The starting design was a 76-residue helical minibinder against a MoaD/ThiS family protein from Nonomuraea africana. All structures and binding effects here were computed, not measured.

Target: MNEAPRSRPPGEQAFTRNIFVNEPAQWNGIDCEVAMSTGKVRYWAAAKEAAGVAEEIFEADTLGDLMTKITADRDELARVVRRSSFLVNGDPVGKREHSAVSLPEGAVVEILPPFAGG

Starting binder: DEYEGMLEIARHAGAEKLFKRFARLARRNLSEKQYKELVEELYDVLPPPPPEYKEVIVRLLNRFIERVKEAKRANQ

Folding the sequences together gives this model.
């Protein structure tokens, strides 16, 4: 039978809250939204525990900027991230300098700390 | 280099030796049976990594296979 939507109301609320993307500090008459890249960071294992969430939306143009933003008020996460590996859209970052790793629009960054002595 | 990055992640998941063996076989000629056995070994790694790490390793294995196929086509 059908299931009349009795569960929660449609959860189609804007989970993407206008972080800073929709806040042009400007009034030059033309609404030119200057947007940085927006994406999603996913935290695995100890990083998830330290961040307190599995994922969150970010605005950042490089991996280095992202790391700075997500660890600014999170000392535990900062410790975990320092020892972690990263994927950007499924591609390993490896030993590249984080400030040189560009994040394209819609990037998905995954943070993978060491699991056990392997 | 991309392989080195994959290896780092495999090491973090406790699967570095397994990934190295997989890569060696994939560069030569990885049979469907060998692939299946390697994936099964991944799920038997001790201590077991979190499930999402196993999923990431499988994604990296498949991506490595694609890179090998691309290199072989370019080499004719």
């Amino acid at each position: 039978m059908n299931e009349a939507p009795r569960s929660r109301p449609p959860g189609e609320q804007a989970f993407t809250r206008n972080i800073f993307v929709n806040e042009p500090a400007q009034w030059n008459g033309i609404d030119c939204e200057v947007a940085m890249s927006t994406g999603k960071v996913r935290y695995w294992a100890a990083a998830k525990e330290a961040a307190g969430v599995a994922e969150e939306i970010f605005e950042a143009d490089t991996l280095g900027d992202l790391m700075t933003k997500i660890t600014a008020d999170r000392d535990e996460l900062a410790r975990v991230v320092r020892r972690s590996s990263f994927l950007v859209n499924g591609d390993p970052v490896g030993k590249r300098e984080h400030s040189a790793v560009s994040l394209p629009e819609g990037a998905v960054v995954e943070i993978l700390p060491p699991f056990a002595g392997g | 280099d991309e392989y080195e990055g994959m290896l780092e992640i495999a090491r973090h998941a406790g699967a570095e030796k397994l990934f190295k063996r997989f890569a060696r076989l994939a560069r030569r000629n990885l049979s469907e049976k060998q692939y299946k056995e390697l994936v099964e070994e991944l799920y038997d790694v001790l201590p077991p990594p979190p499930p999402e790490y196993k999923e990431v390793i499988v994604r990296l294995l498949n991506r490595f296979i694609e890179r090998v196929k691309e290199a072989k086509r370019a080499n004719q």

In the binder's first helix, Glu8 and His12 hydrogen-bonded to target Ser85. A proline-rich loop lay against target Phe115, with its Tyr53 also reaching target Trp44. In the fourth helix, Val56 rested on target Leu112, while Arg59 and Arg63 formed salt bridges with target Glu110 and Asp91.

Residues belong to the binder unless marked as the target's, and "the baseline" means the best design so far.

## Mutant 1

Changing histidine 12 to methionine and proline 47 to isoleucine ranked far worse, with no reliable pose. His12 had hydrogen-bonded to target Ser85 and the target Leu112 backbone, while Pro47 had touched target Phe115. Methionine lacks histidine's polar ring, though either mutation could have been responsible.

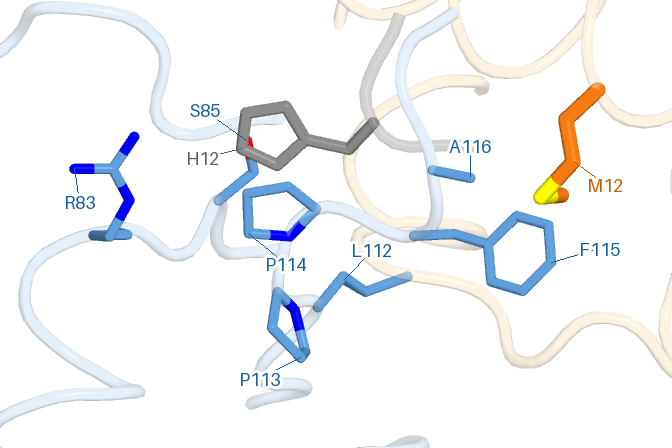
Histidine 12 to methionine near target Ser85 and Phe115, with the old side chain gray, the new orange and target residues blue. Dashes in these pictures mark polar contacts in a single prediction; the text follows the consensus of the predictions, so the two can differ.

## Mutant 2

Tyrosine 53 to serine was predicted to destabilize the complex greatly. The tyrosine had contacted target Trp44, Ala45 and Phe115 and hydrogen-bonded to the target Pro113 backbone. Serine was probably too short for either job, and no convincing pose emerged.

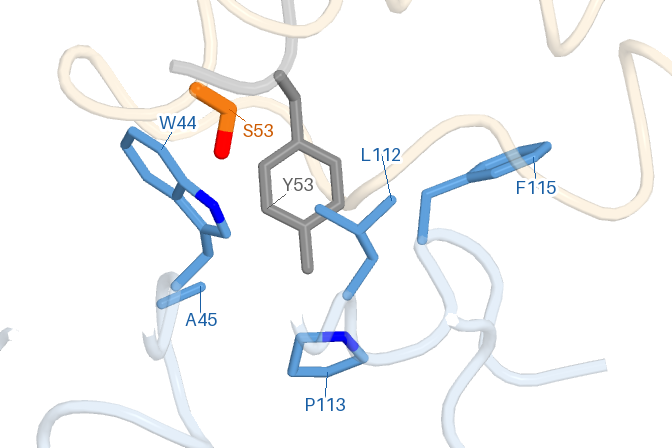
Tyrosine 53 to serine, with target Trp44, Pro113 and Phe115.

## Mutant 3

Alanine 13 to valine with glutamate 16 to methionine ranked worse. Before and after, position 13 only grazed target Phe115 and position 16 had no lasting contact. The effect may have been indirect, since Arg63 lost a hydrogen bond to the target Gly90 backbone and Pro47 left target Phe115.

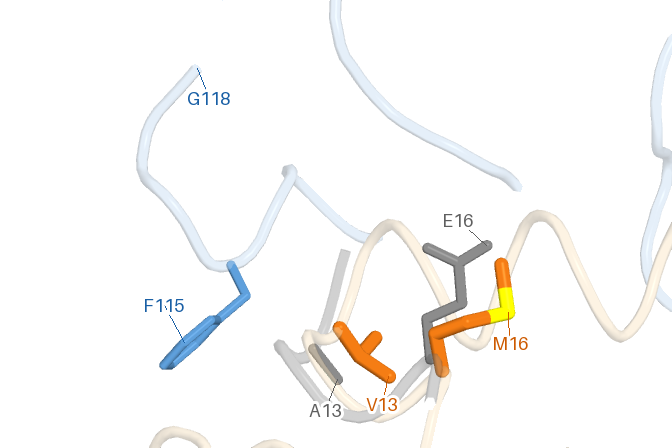
Alanine 13 to valine and glutamate 16 to methionine, with target Phe115 and Gly118.

## Mutant 4

Predicted affinity was much lower for arginine 11 to lysine. This first-helix residue had only brushed target Ala116, and the charge was conserved, so the contacts did not explain why docking became uncertain.

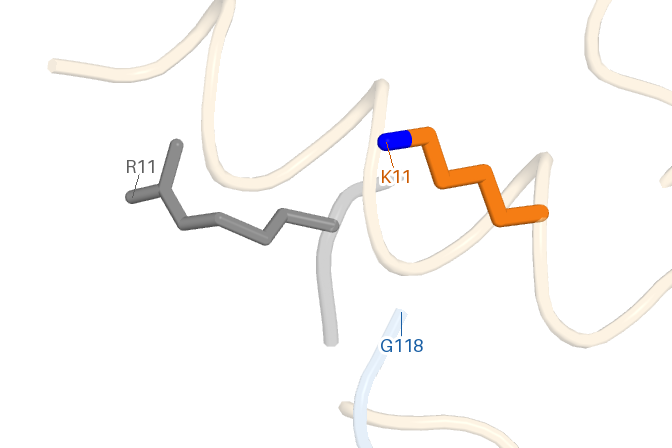
Arginine 11 to lysine, near target Gly118.

## Mutant 5

Valine 56 to glutamate ranked far worse and gave no dependable pose. Valine had sat against target Leu112, where burying a carboxylate would probably be costly.

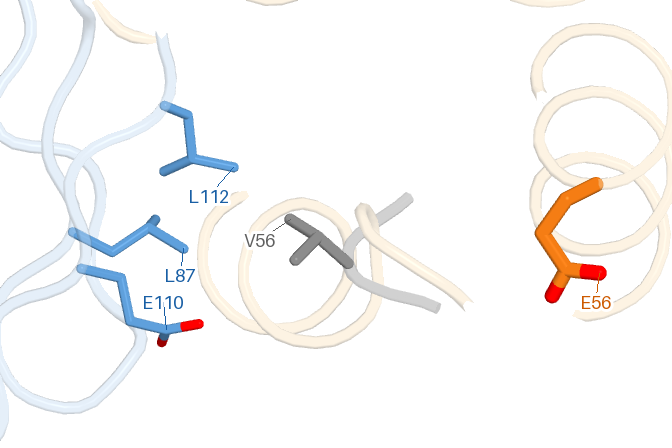
Valine 56 to glutamate, with target Leu87, Glu110 and Leu112.

## Mutant 6

Switching glutamate 8 to arginine sharply lowered predicted affinity. The longer, oppositely charged side chain may have broken the hydrogen bond to target Ser85, but the pose was too uncertain to tell.

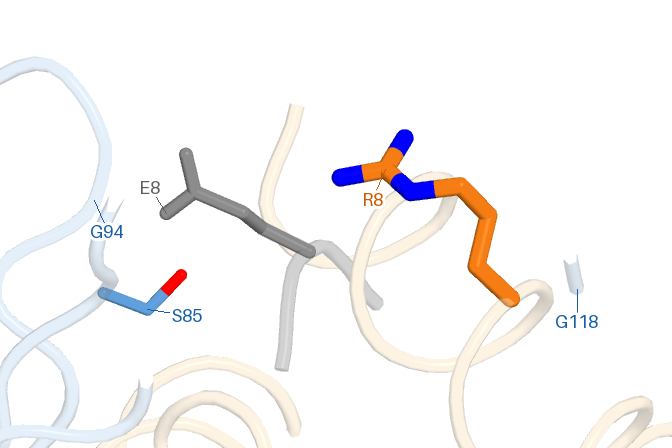
Glutamate 8 to arginine, near target Ser85 and Gly94.

## Mutant 7

Proline 47 to lysine ranked better and became the baseline. Proline had lain against target Phe115, whereas lysine merely skimmed target Pro114. The binder shifted: Glu8 left target Ser85, Glu2 moved away from the like-charged target Asp91, and third-helix Glu41 and Val45 met target Pro92. The Val45 backbone also hydrogen-bonded to target Ser85. This repositioning probably mattered more than any lysine contact.

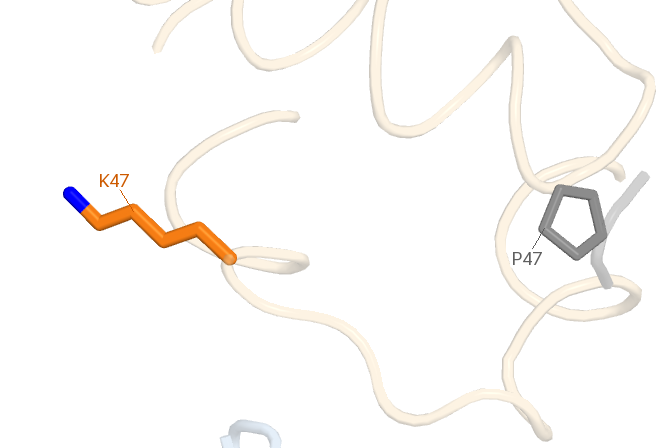
Proline 47 to lysine, with the old binder overlaid on the new pose.

## Mutant 8

Together, proline 49 to tyrosine and leucine 60 to isoleucine ranked far worse, without a credible pose. Pro49 had grazed target Phe115, and Leu60 had rested on target Leu87 and Pro92. Either a bulkier loop or altered branching in the fourth helix could have spoiled the fit.

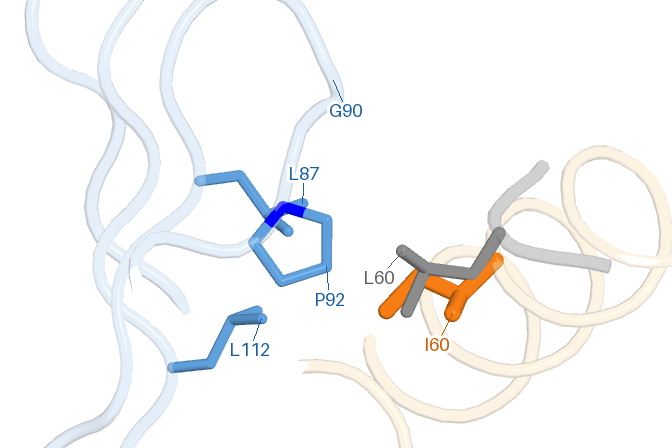
Leucine 60 to isoleucine, with target Leu87 and Pro92.

## Mutant 9

Aspartate 44 to asparagine plus glutamate 52 to aspartate was predicted to destabilize the complex strongly. Position 44 stayed marginal beside target Ser85. Position 52 still touched target Ala45 but lost its hydrogen bond to that backbone, its packing against target Trp44 and its salt bridge with target Lys48. The shorter reach was the likelier cause, though it was not tested alone.

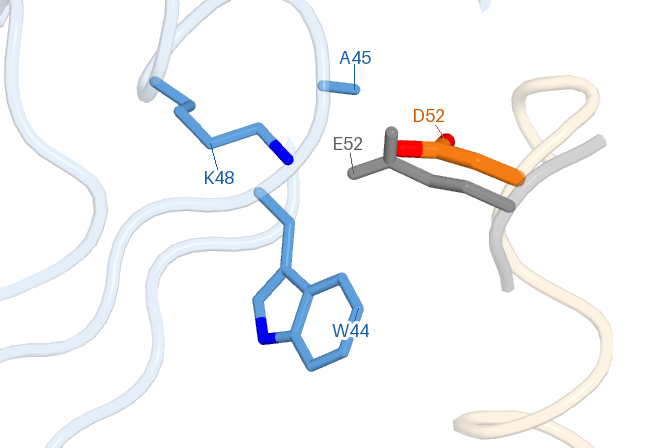
Glutamate 52 to aspartate, with target Trp44, Ala45 and Lys48.

## Mutant 10

Proline 48 to asparagine ranked far worse. Proline had leaned on target Phe115, their backbones sharing a hydrogen bond. Losing its ring may have loosened the loop, and the mutant could not be placed reliably.

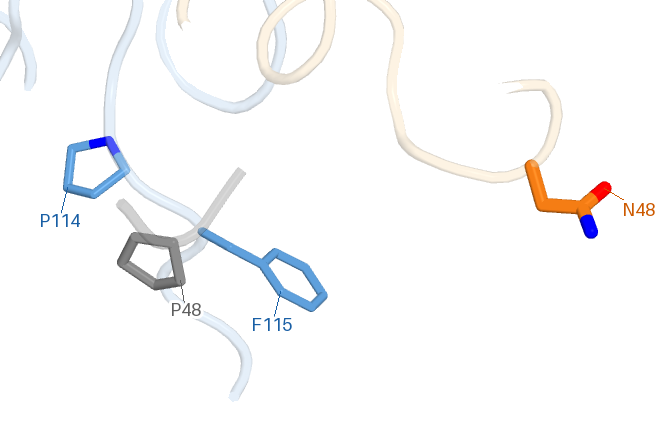
Proline 48 to asparagine, near target Pro114 and Phe115.

## Mutant 11

Predicted affinity fell steeply on changing glutamate 41 to tyrosine and arginine 67 to aspartate. Glu41 had contacted target Pro92, and Arg67 had brushed target Asp91 and Pro92. Added bulk or charge repulsion was plausible, but there was no trustworthy pose to inspect.

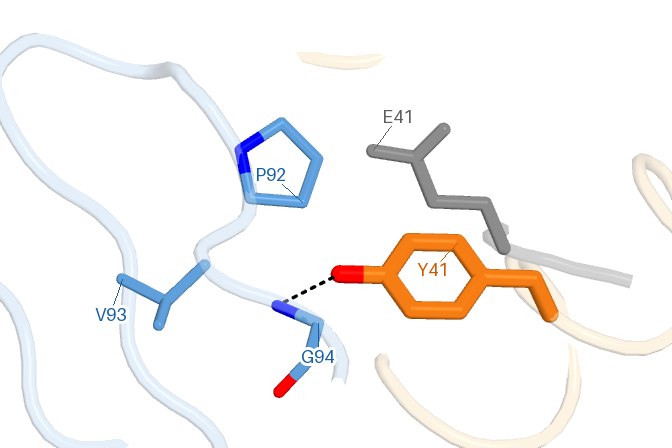
Glutamate 41 to tyrosine, with target Pro92, Val93 and Gly94.

## Mutant 12

Aspartate 44 to glutamate with proline 48 to asparagine was predicted to stabilize the complex, and both were kept. The Glu44 backbone took over from Val45 in hydrogen-bonding to target Ser85. Asn48 retained the backbone bond to target Phe115 but lost the packing. Since Asn48 alone had ranked far worse, Glu44 apparently compensated for it.

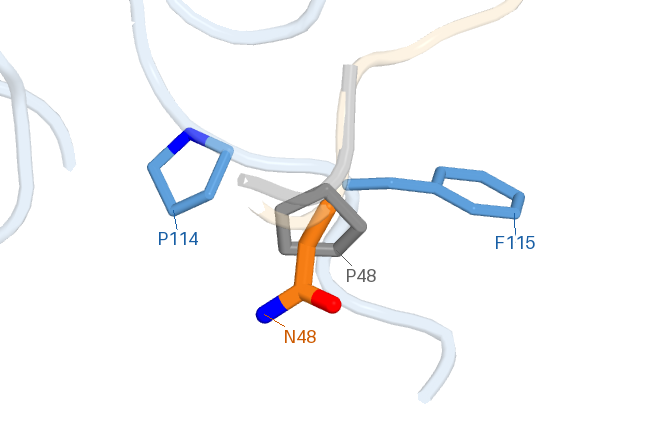
Proline 48 to asparagine, beside target Pro114 and Phe115.

## Mutant 13

Combining lysine 47 to methionine with proline 50 to leucine ranked far worse. Both positions lost touch with target Pro114, although Leu50 still met target Ala45 and Phe115. Glu44 even gained a salt bridge with target Lys95, perhaps outweighed by a less rigid loop.

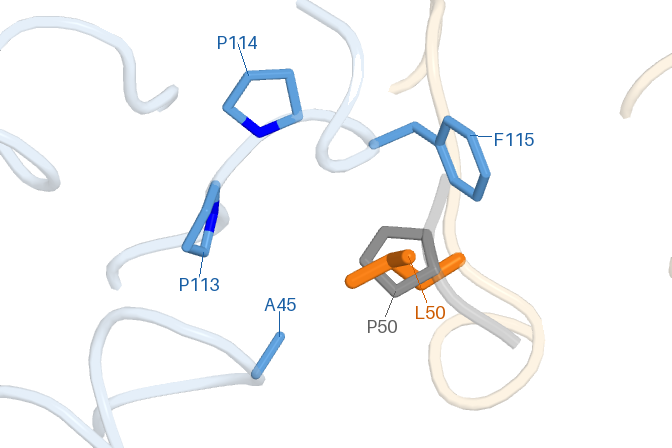
Proline 50 to leucine, with target Ala45, Pro114 and Phe115.

## Mutant 14

Trimming valine 45 to alanine gave much lower predicted affinity. Its contacts with target Ser85 and Pro92 vanished, and the binder shifted, losing the backbone bonds of Glu44 and Asn48 and returning Glu8 to target Ser85. Valine seemed to anchor the newer pose.

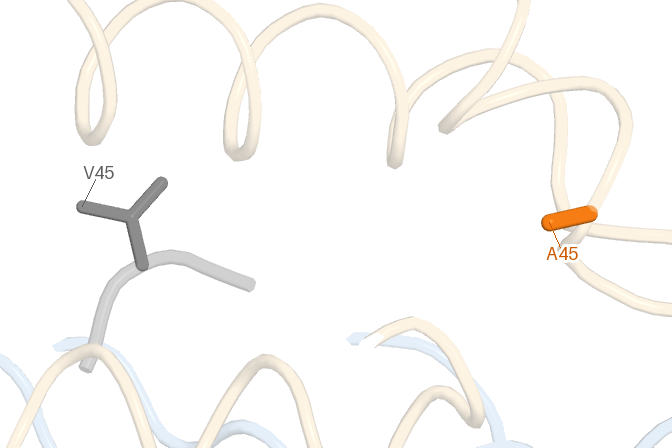
Valine 45 to alanine, with the old binder overlaid on the new pose.

## Mutant 15

Predicted affinity was higher with glycine 5 to alanine and valine 56 to isoleucine, so both joined the baseline. Position 5 still made no stable target contact, and position 56 stayed against target Trp44 and Leu112. Alanine may have steadied the first helix, or isoleucine may have filled the hydrophobic patch better.

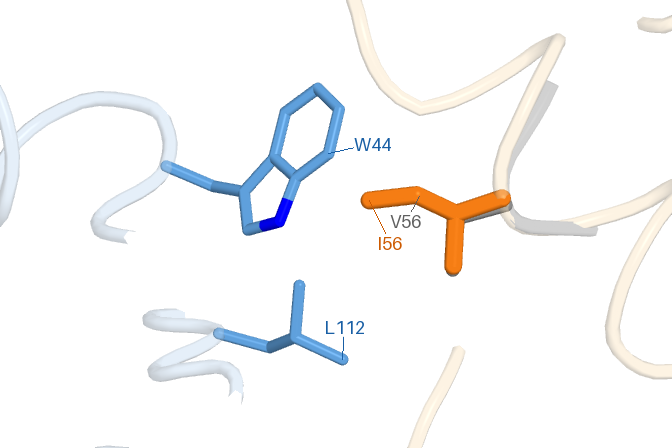
Valine 56 to isoleucine, with target Trp44 and Leu112.

## Mutant 16

Valine 45 to isoleucine ranked worse. Contacts with target Ser85 and Pro92 persisted, but Leu60 came off that proline, suggesting that the extra methyl group crowded the site.

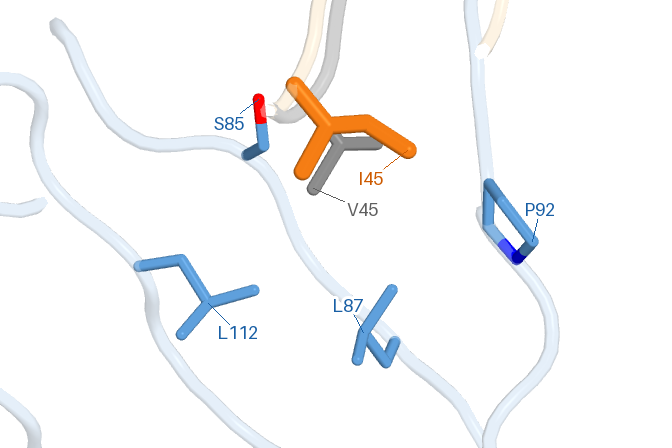
Valine 45 to isoleucine, with target Ser85, Leu87 and Pro92.

## Mutant 17

Glutamate 41 to tyrosine alongside proline 49 to leucine was predicted to destabilize the complex severely. Tyr41 stayed on target Pro92, and Leu49 reached target Leu112 instead of grazing target Phe115. However, the binder moved, costing Glu44 and Val45 their interactions with target Ser85, which probably outweighed the new contact.

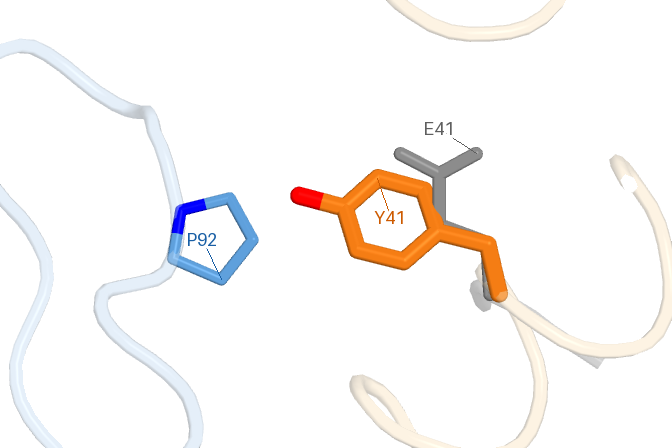
Glutamate 41 to tyrosine, beside target Pro92.

## Mutant 18

With glutamate 41 to tryptophan and proline 50 to alanine, the design ranked far worse and had no clear pose. Tryptophan may have been too large for Glu41's place by target Pro92, or alanine too small to replace Pro50 against target Ala45, Pro114 and Phe115.

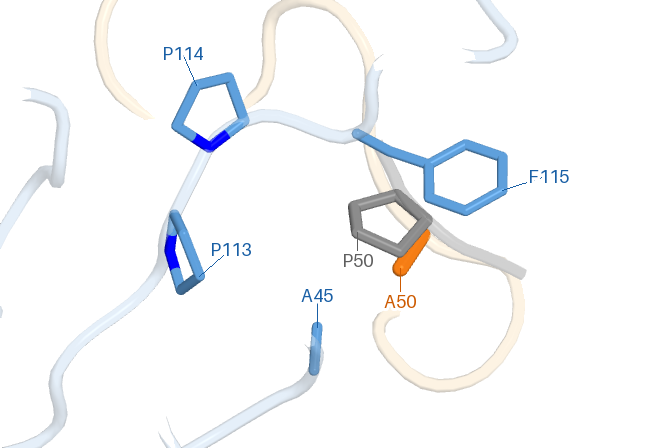
Proline 50 to alanine, with target Ala45, Pro114 and Phe115.

## Mutant 19

Glutamate 52 to lysine and arginine 67 to lysine left predicted affinity far lower and the pose unresolved. Arg67 had been peripheral, near target Asp91 and Pro92. The stronger suspect was position 52, where a salt bridge with target Lys48 would have turned into repulsion.

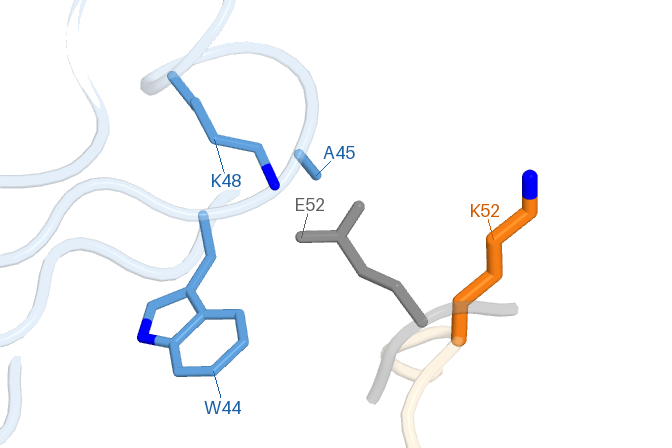
Glutamate 52 to lysine, with target Trp44, Ala45 and Lys48.

## The design and its target

Mutant 15 was the overall best and ranked far better than the start. It carried glycine 5 to alanine, aspartate 44 to glutamate, proline 47 to lysine, proline 48 to asparagine and valine 56 to isoleucine.

Final binder: DEYEAMLEIARHAGAEKLFKRFARLARRNLSEKQYKELVEELYEVLKNPPPEYKEIIVRLLNRFIERVKEAKRANQ

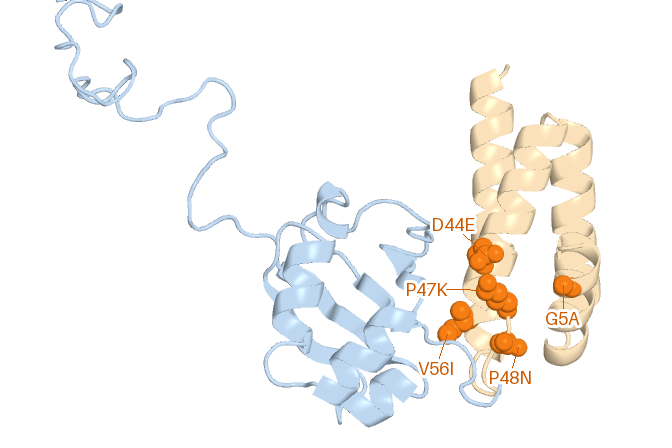
The final complex, with the target pale blue, the binder pale orange and the mutated side chains as orange spheres.

The predictions favored an interface carried by the third helix, the following loop and the fourth helix. Its hydrophobic core placed Tyr53 and Ile56 on target Trp44 and Leu112, Pro50 on target Pro114 and Phe115, and Val45, Leu60 and Phe64 around target Pro92. At position 45, valine outranked both a smaller and a larger side chain.

Around that core, the preferred design hydrogen-bonded through the backbones of Glu44 and Asn48 to target Ser85 and Phe115. It also matched charges, pairing Glu52, Arg59 and Arg63 with target Lys48, Glu110 and Asp91, respectively.

The predictions argued against serine at 53, a negative charge at 56, and Asn48 without Glu44. Aromatics at 41, replacing Pro49 or Pro50, and shortening Glu52 or reversing its charge also looked worth avoiding, though that evidence came only from double mutants.